# Side-chain replacements in a minibinder against a Bacteroidota inclusion body protein

The binder covers a surface formed by two short stretches of β-strand and the loops on either side of them. This surface belongs to the target, an inclusion body protein from Bacteroidota, of which the sequence here may be one domain. The binder is a helical protein of 79 residues that presents its third and fourth helices to the site. Nothing here is measured experimentally: all structures and binding effects are computed predictions.

Target sequence: MANRPITIVGSNTSTGALTLSDHGKTNVDPGDTVTWLIGQNSGVQSVTSVTDYPNSTDVFNPDPAKMGSGNSANWQGAVNPNIVKGSEETYYIQWTAENGGGSFTYDPKIQVNP

Starting binder: SLEEYRKQAIAVAEKLKKSKRFVTRRAAGELLKKVRKAKTYNELHAVIAGIIMVAYEDDDDEAFDKALEIYEAVELEMQ

Here is the predicted structure of the unmutated complex.
């Protein structure tokens, strides 16, 4: 079981996209811990949700949750320990921009190793 | 030091200046101007974040990974 840090290094308020340190797709093993870090100067005020689709495979268990009380708090969850090896799953990051720049959703992926 | 990290960031932006894509070369040129003018670790950190974004859009994994390494090192100095 490893911790897979993903840093949000930048954002684009024209498209809603985030630039992530994992290139937008993290390779994981079942049961890995995933930690989302809000980079300084990213343009992101807060992450408000990290979740899988309601109708999709349960990618995370436990589901990602905020690691503290501040707007800039990191988020952490775990890859479902029973997830199918080799699967590729899209998840959501919902975020707000600094200086009242709006709210957005970005859809990165995880790739479960074979 | 600030100057050591500046030199490293310049090297990555200069690599992107050699891209076959005009948009990347233009963005890298603007980032080079900013990296040379950065006066603090925080200012340099912001410019390096821009370099990472340009490297990502150019699909240059080597530049992306090098810029990310510098980004993380500079962030420690900001604390």
């Amino acid at each position: 079981m490893a911790n897979r840090p993903i840093t949000i290094v930048g954002s684009n308020t024209s498209t809603g996209a985030l630039t992530l340190s994992d290139h937008g797709k993290t390779n994981v093993d079942p049961g890995d811990t995933v930690t989302w870090l809000i980079g300084q100067n990213s343009g992101v005020q807060s992450v408000t949700s990290v979740t899988d689709y309601p109708n999709s495979t349960d990618v995370f268990n436990p589901d990602p949750a905020k690691m503290g009380s501040g707007n800039s708090a990191n988020w952490q969850g775990a890859v479902n320990p029973n997830i199918v090896k080799g699967s590729e799953e899209t998840y959501y990051i919902q975020w707000t921009a600094e200086n009242g720049g709006g709210s957005f959703t970005y859809d990165p992926k995880i790739q479960v190793n074979p | 030091s600030l100057e050591e990290y500046r030199k490293q960031a310049i090297a990555v932006a200069e690599k992107l200046k050699k891209s076959k894509r005009f948009v990347t070369r233009r963005a890298a040129g603007e980032l080079l101007k900013k990296v040379r003018k950065a006066k603090t670790y925080n200012e340099l950190h912001a410019v390096i974040a821009g370099i990472i974004m340009v490297a990502y859009e150019d699909d240059d994994d080597e530049a992306f990974d090098k810029a990310l390494e510098i980004y993380e090192a500079v962030e420690l100095e900001m604390q």

Each step makes one or more replacements in the incumbent, the best design so far, and compares the result with it. Replacements are always in the binder, and target residues are identified as such.

## The H23 loop and the binder's periphery

Step 1 makes F64Y, which is expected to weaken binding greatly. In the incumbent, F64 on helix 4 rests against target S21 and H23, whereas the variant has no reliable placement on the target. The only addition is a hydroxyl, which suggests that the ring tip has little room or no suitable hydrogen-bond partner. F64 stays.

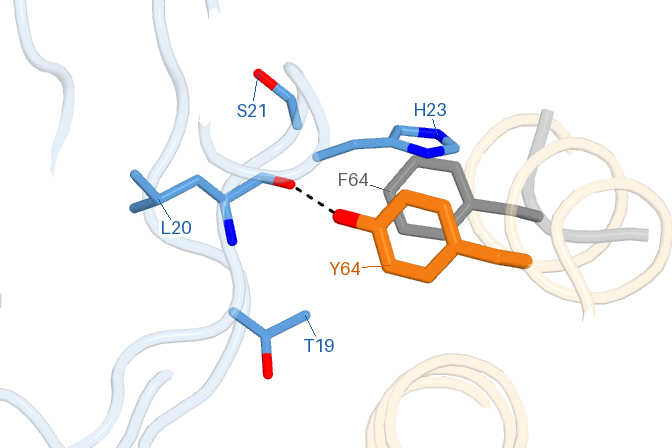
F64Y is shown beside target T19, L20, S21 and H23, with the old side chain gray, the new one orange and target residues blue. In every panel, a dashed line is a polar contact in that particular model; the text follows the consensus of the predictions, so the two can differ.

Step 2 combines Y56W, D61E and D65E, and modelling places the variant far below the incumbent. All three original residues meet target H23: Y56 lies against it and target T19, D61 touches it, and D65 forms a hydrogen bond with it. No dependable complex emerges with the larger side chains. Crowding is plausible, but no single replacement can be blamed, and all are dropped.

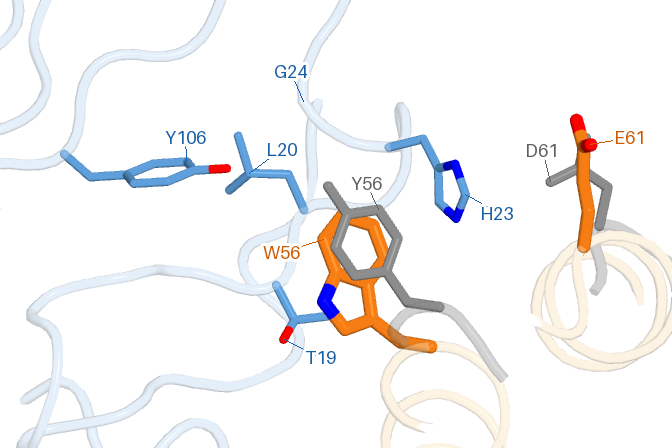
Y56W and D61E are shown with target T19, L20, H23, G24 and Y106.

With K37E, in step 3, the binder is predicted to hold the target much as before. This helix 2 position makes no lasting target contact with either charge, which probably explains the indifference. Elsewhere, binder I52 settles against target V9, without evident benefit. The incumbent is retained.

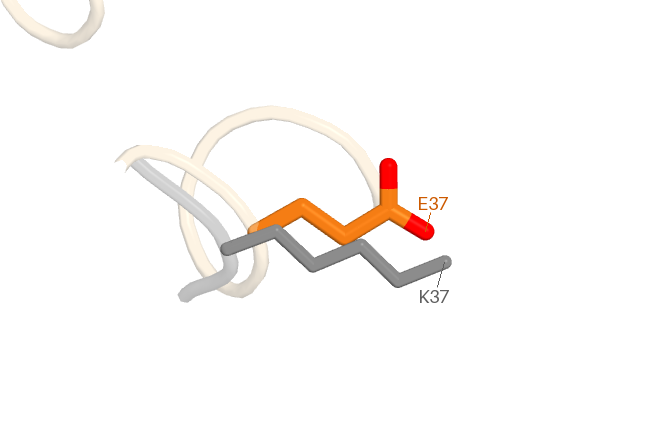
K37E is shown, with no target residue near enough to be drawn.

## The central strand and the Q40 loop

Incorporating Y71M in step 4 is predicted to reduce affinity. Y71, on helix 4, covers target V9, a nonpolar side chain on the strand face. With methionine the binding arrangement becomes uncertain. A flexible chain may be a poor substitute for a broad, rigid ring, even though it is hydrophobic. Y71 stays.

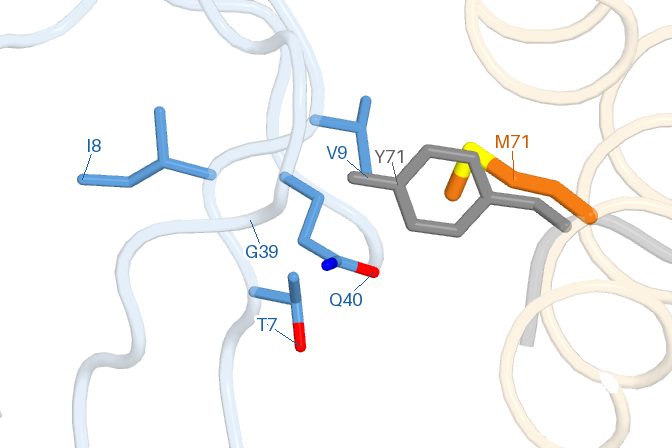
Y71M is shown with target T7, I8, V9, G39 and Q40.

For M53L, in step 5, the computed change in binding is a large decrease. M53 extends from helix 3 across target G10, S11 and T19, and the leucine variant finds no convincing fit. Glycine has no side chain and so leaves a shallow space on the strand, which slender methionine may enter more easily than branched leucine. M53 is kept.

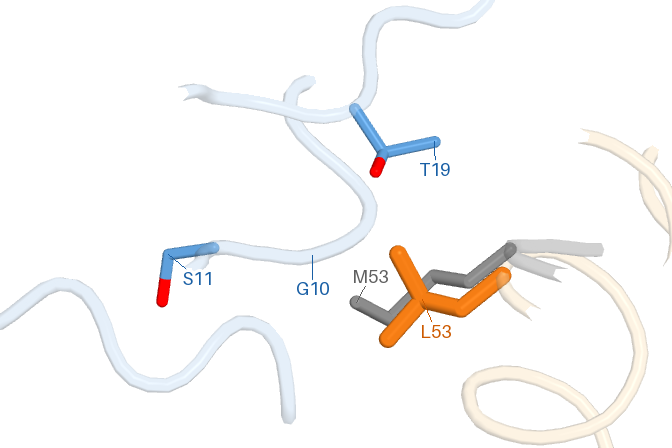
M53L is shown with target G10, S11 and T19.

Step 6 modifies the binder through H45A and M78Q, and its predicted affinity falls steeply. H45 on helix 3 lies against target Q40 and forms hydrogen bonds with that residue's backbone and with target N41. M78, at the end of helix 4, also touches Q40. Alanine cannot make those side-chain bonds and glutamine is more polar than methionine, so either could account for the poorly defined complex. Neither is adopted.

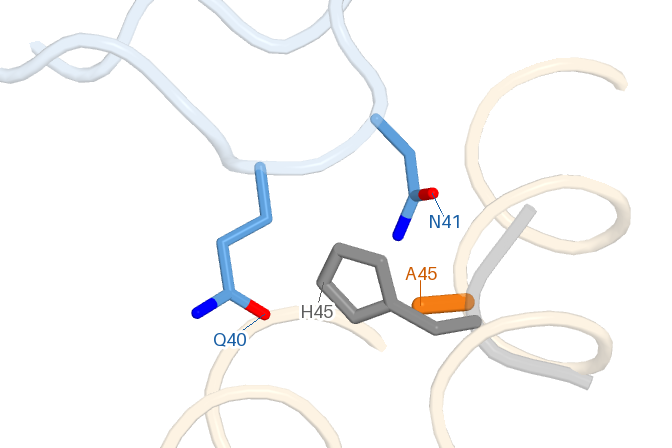
H45A is shown with target Q40 and N41.

Step 7 pairs I52Q with Y71V, which together are expected to weaken binding sharply. I52 only grazes target V9 and T19, while Y71 rests on V9. The variant cannot be placed with confidence. Losing the ring is consistent with step 4, although a polar amide beside V9 may also contribute. Both replacements are discarded.

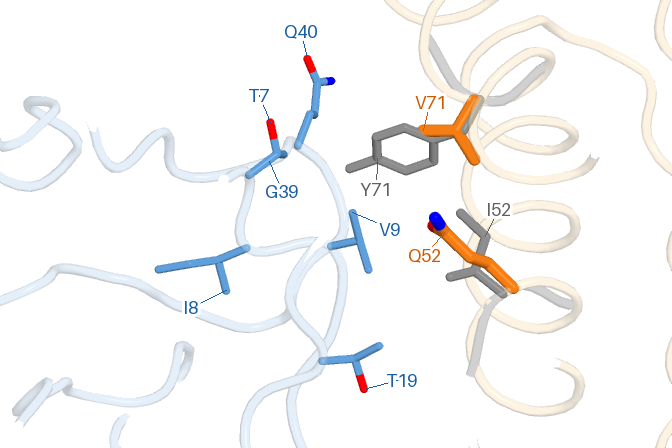
Y71V and I52Q are laid onto the earlier design's pose, beside target T7, I8, V9, T19, G39 and Q40.

In step 8, modelling of Y71N with M78K places the variant far below the incumbent. The side chains that cover target V9 and Q40 become a short amide and a charged amine, and no reliable bound arrangement remains. Reduced nonpolar contact is a likely cause, though the two effects are not separated. The starting design remains the incumbent.

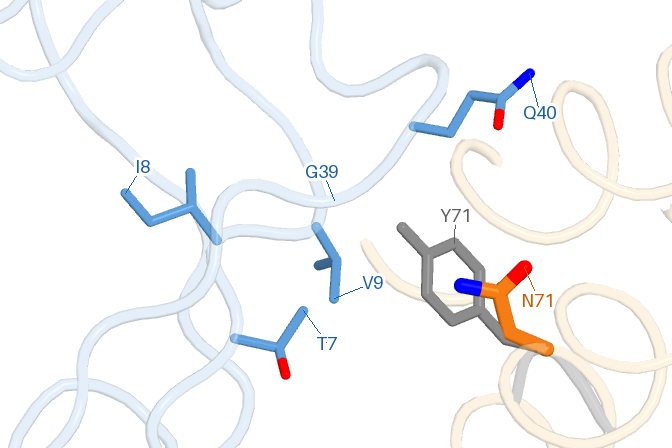
Y71N is laid onto the earlier design's pose, beside target T7, I8, V9, G39 and Q40.

## Around target T7, T19 and S21

With Y56E, D65Y and E72F, in step 9, the binder is predicted to bind more avidly. E56 keeps the tyrosine's contact with target H23 and forms a hydrogen bond with target T19. Y65 rests against H23 in place of the aspartate's hydrogen bond, and binder D61 loses its contact there. Position 72, previously without a steady partner, now lays a phenyl ring on target T7 and S21.

Both the new hydrogen bond and the wider coverage of the strands are plausible gains, but this step cannot divide the credit. All three replacements pass into the new incumbent.

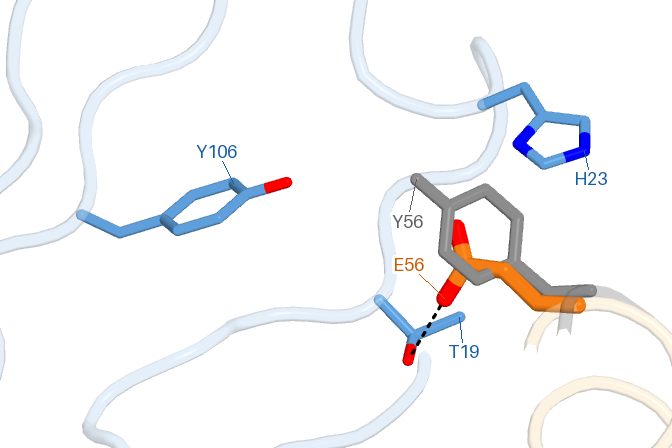
Y56E is shown with target T19, H23 and Y106.

Incorporating F22R and I52V in step 10 is predicted to raise affinity. Position 22, on helix 2, has no persistent target contact before or after, and position 52 sits against target V9 as either isoleucine or valine. The contacts therefore do not explain the gain. Both replacements are carried forward.

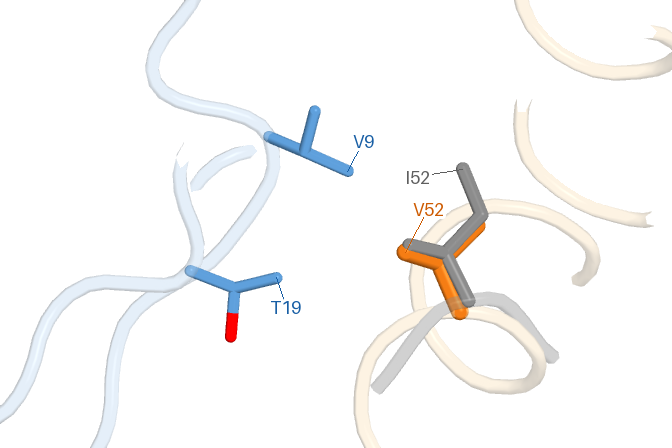
I52V is shown with target V9 and T19.

For H45R, M53V and Y65F, in step 11, the computed change is a large decrease in binding. The incumbent has H45 on target Q40 and N41, M53 across target G10, S11 and T19, and Y65 on target H23. The variant has no well-defined position on the target. Short, branched valine could repeat the difficulty seen with leucine, but the other replacements may share responsibility. None is kept.

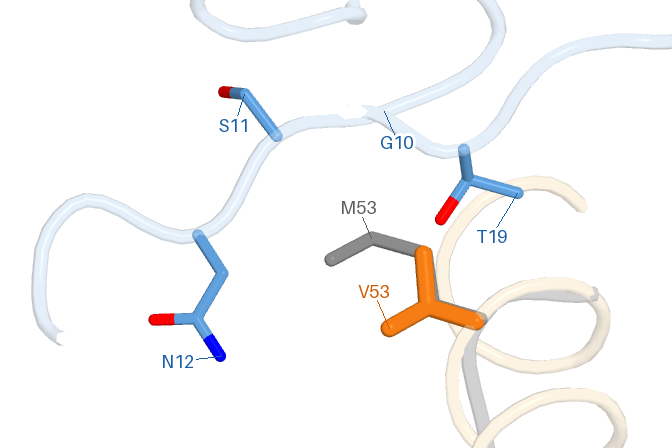
M53V is laid onto the earlier design's pose, beside target G10, S11, N12 and T19.

Step 12 alters the binder through V52F, M53S and F72T, and predicted affinity drops heavily. The replacements add bulk where V52 meets target V9, shorten the side chain spanning target G10, S11 and T19, and remove the ring from target T7 and S21. No credible complex results. Any of these could spoil the fit to the strands, and the incumbent stands.

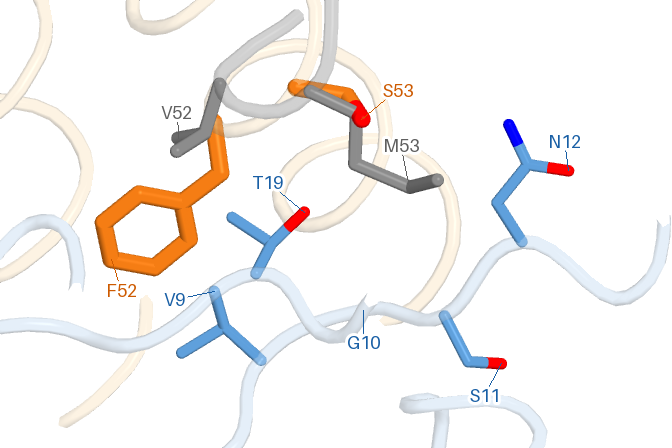
M53S and V52F are shown with target V9, G10, S11, N12 and T19.

Step 13 makes E56K, L68E and F72Y, a set expected to weaken binding severely. In the incumbent, E56 forms hydrogen bonds with target T19 and H23, L68 lies on target S21, and F72 covers S21 and target T7. The variant's placement is unresolved. Lysine cannot accept hydrogen bonds through its side chain, and the other replacements put polar groups into a nonpolar part of the binder's face. Their individual costs are unknown, and all are set aside.

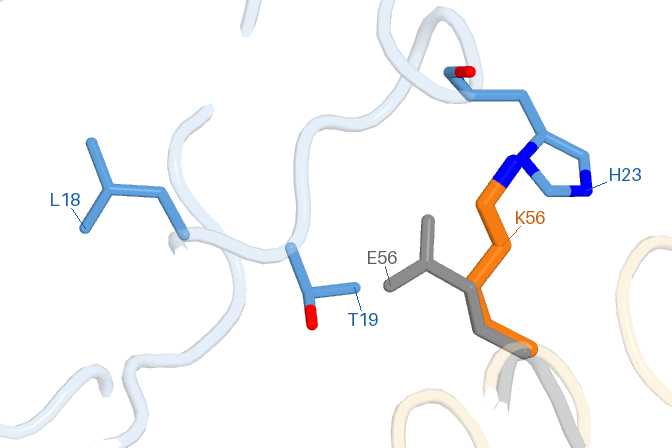
E56K is laid onto the earlier design's pose, beside target L18, T19 and H23.

## Target V9 and the flanking loops

In step 14, modelling of A49V places it above the incumbent. A49, on helix 3, scarcely reaches target V9, whereas valine sits against it. Binder E56 also gains packing against target T19, while binder N42 loses its hydrogen bond to target Q40. The two added methyl groups probably fill a small gap beside V9, enough to outweigh the lost bond. This variant becomes the incumbent.

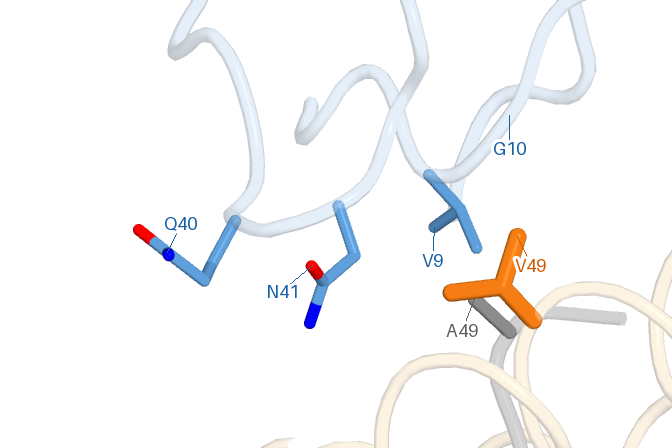
A49V is shown with target V9, G10, Q40 and N41.

With Y65R, in step 15, the binder is expected to bind about as well as before. By now Y65 only brushes target H23, and arginine makes no sustained contact. The ring therefore appears to contribute little in this design. The incumbent keeps Y65.

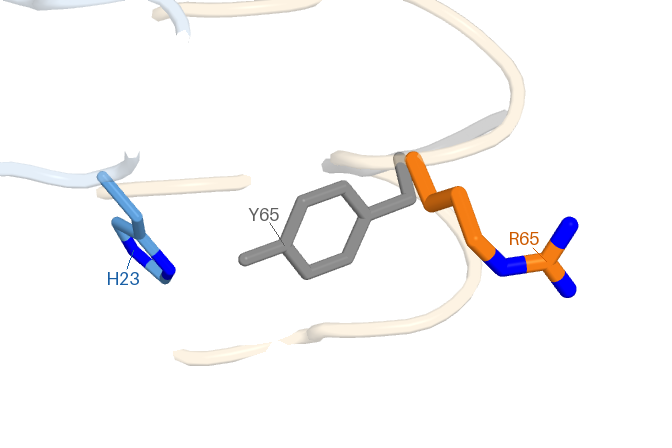
Y65R is shown with target H23.

Incorporating V52I, M53F and Y71Q in step 16 is predicted to reduce affinity greatly. V52 touches target V9, M53 spans target G10, S11 and T19, and Y71 now covers target T7 as well as V9. The variant yields no trustworthy complex. Earlier incumbents accommodate I52, so the rigid ring at 53 and the loss of the ring at 71 are the likelier causes. All three are dropped.

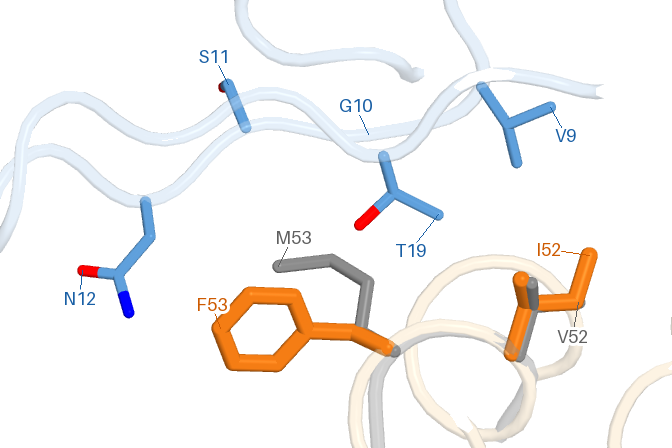
M53F and V52I are laid onto the earlier design's pose, beside target V9, G10, S11, N12 and T19.

For A46K with L76R, in step 17, the computed change in binding is negligible. Lysine touches target N41 as alanine does, with no added hydrogen bond, and position 76 has no steady partner in either form. The new charges can presumably remain in solvent. Neither replacement is adopted.

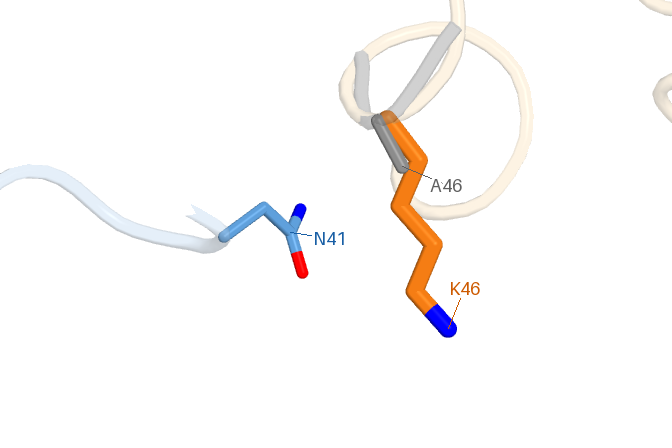
A46K is shown with target N41.

Step 18 modifies the binder through E56Y, and predicted affinity holds roughly steady. The restored tyrosine lies against target T19 and H23 but lacks the glutamate's hydrogen bond to T19. Meanwhile, binder D61 gains a hydrogen bond to H23 and binder Y65 settles against it, which may compensate. The result suggests that Y56E is not the main source of the gain in step 9. E56 remains.

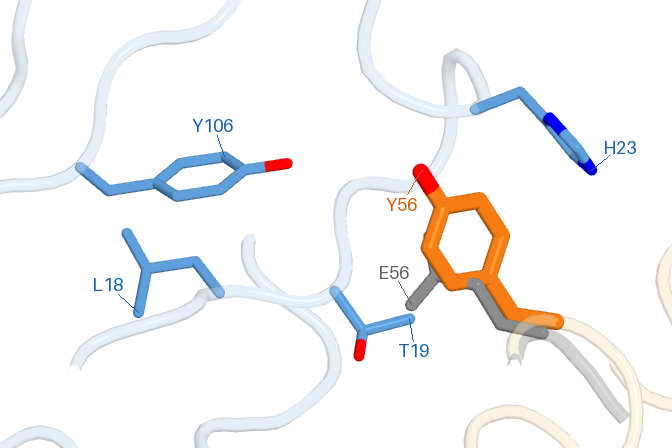
E56Y is shown with target L18, T19, H23 and Y106.

## The assembled interface

The best design is the incumbent from step 14, carrying F22R, A49V, I52V, Y56E, D65Y and E72F. Its interface is modelled with confidence, and it is predicted to bind far better than the starting design.

Final binder: SLEEYRKQAIAVAEKLKKSKRRVTRRAAGELLKKVRKAKTYNELHAVIVGIVMVAEEDDDDEAFYKALEIYFAVELEMQ

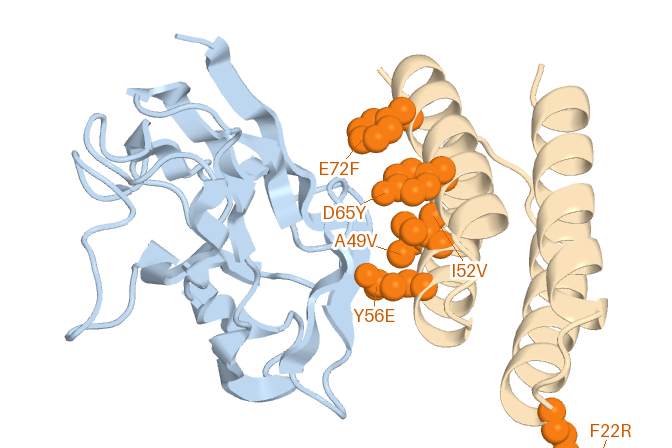
The final complex is shown with the target pale blue, the binder pale orange and the side chains that differ from the start as orange spheres.

The predictions favor close nonpolar coverage of the target's strands. Target V9 is best served by valines at binder positions 49 and 52 and the ring of Y71, while target G10, S11 and T19 suit the unbranched M53. L68 and F72 extend the cover over target S21 and T7, although the benefit of F72 is never isolated.

At one edge, target H23 favors phenylalanine over tyrosine at binder position 64, while position 56 accepts either glutamate or tyrosine against H23 and target T19. At the other, the favored design has hydrogen bonds from binder N42 and H45 to target N41, with H45 and M78 resting on target Q40. The evidence for H45 and M78 comes only from combined replacements.

Binder positions 37, 46, 65 and 76 tolerate the charged residues tried in the near-neutral steps. The predictions argue most directly against branching at 53, a hydroxyl on the ring at 64 and loss of the aromatic ring at 71.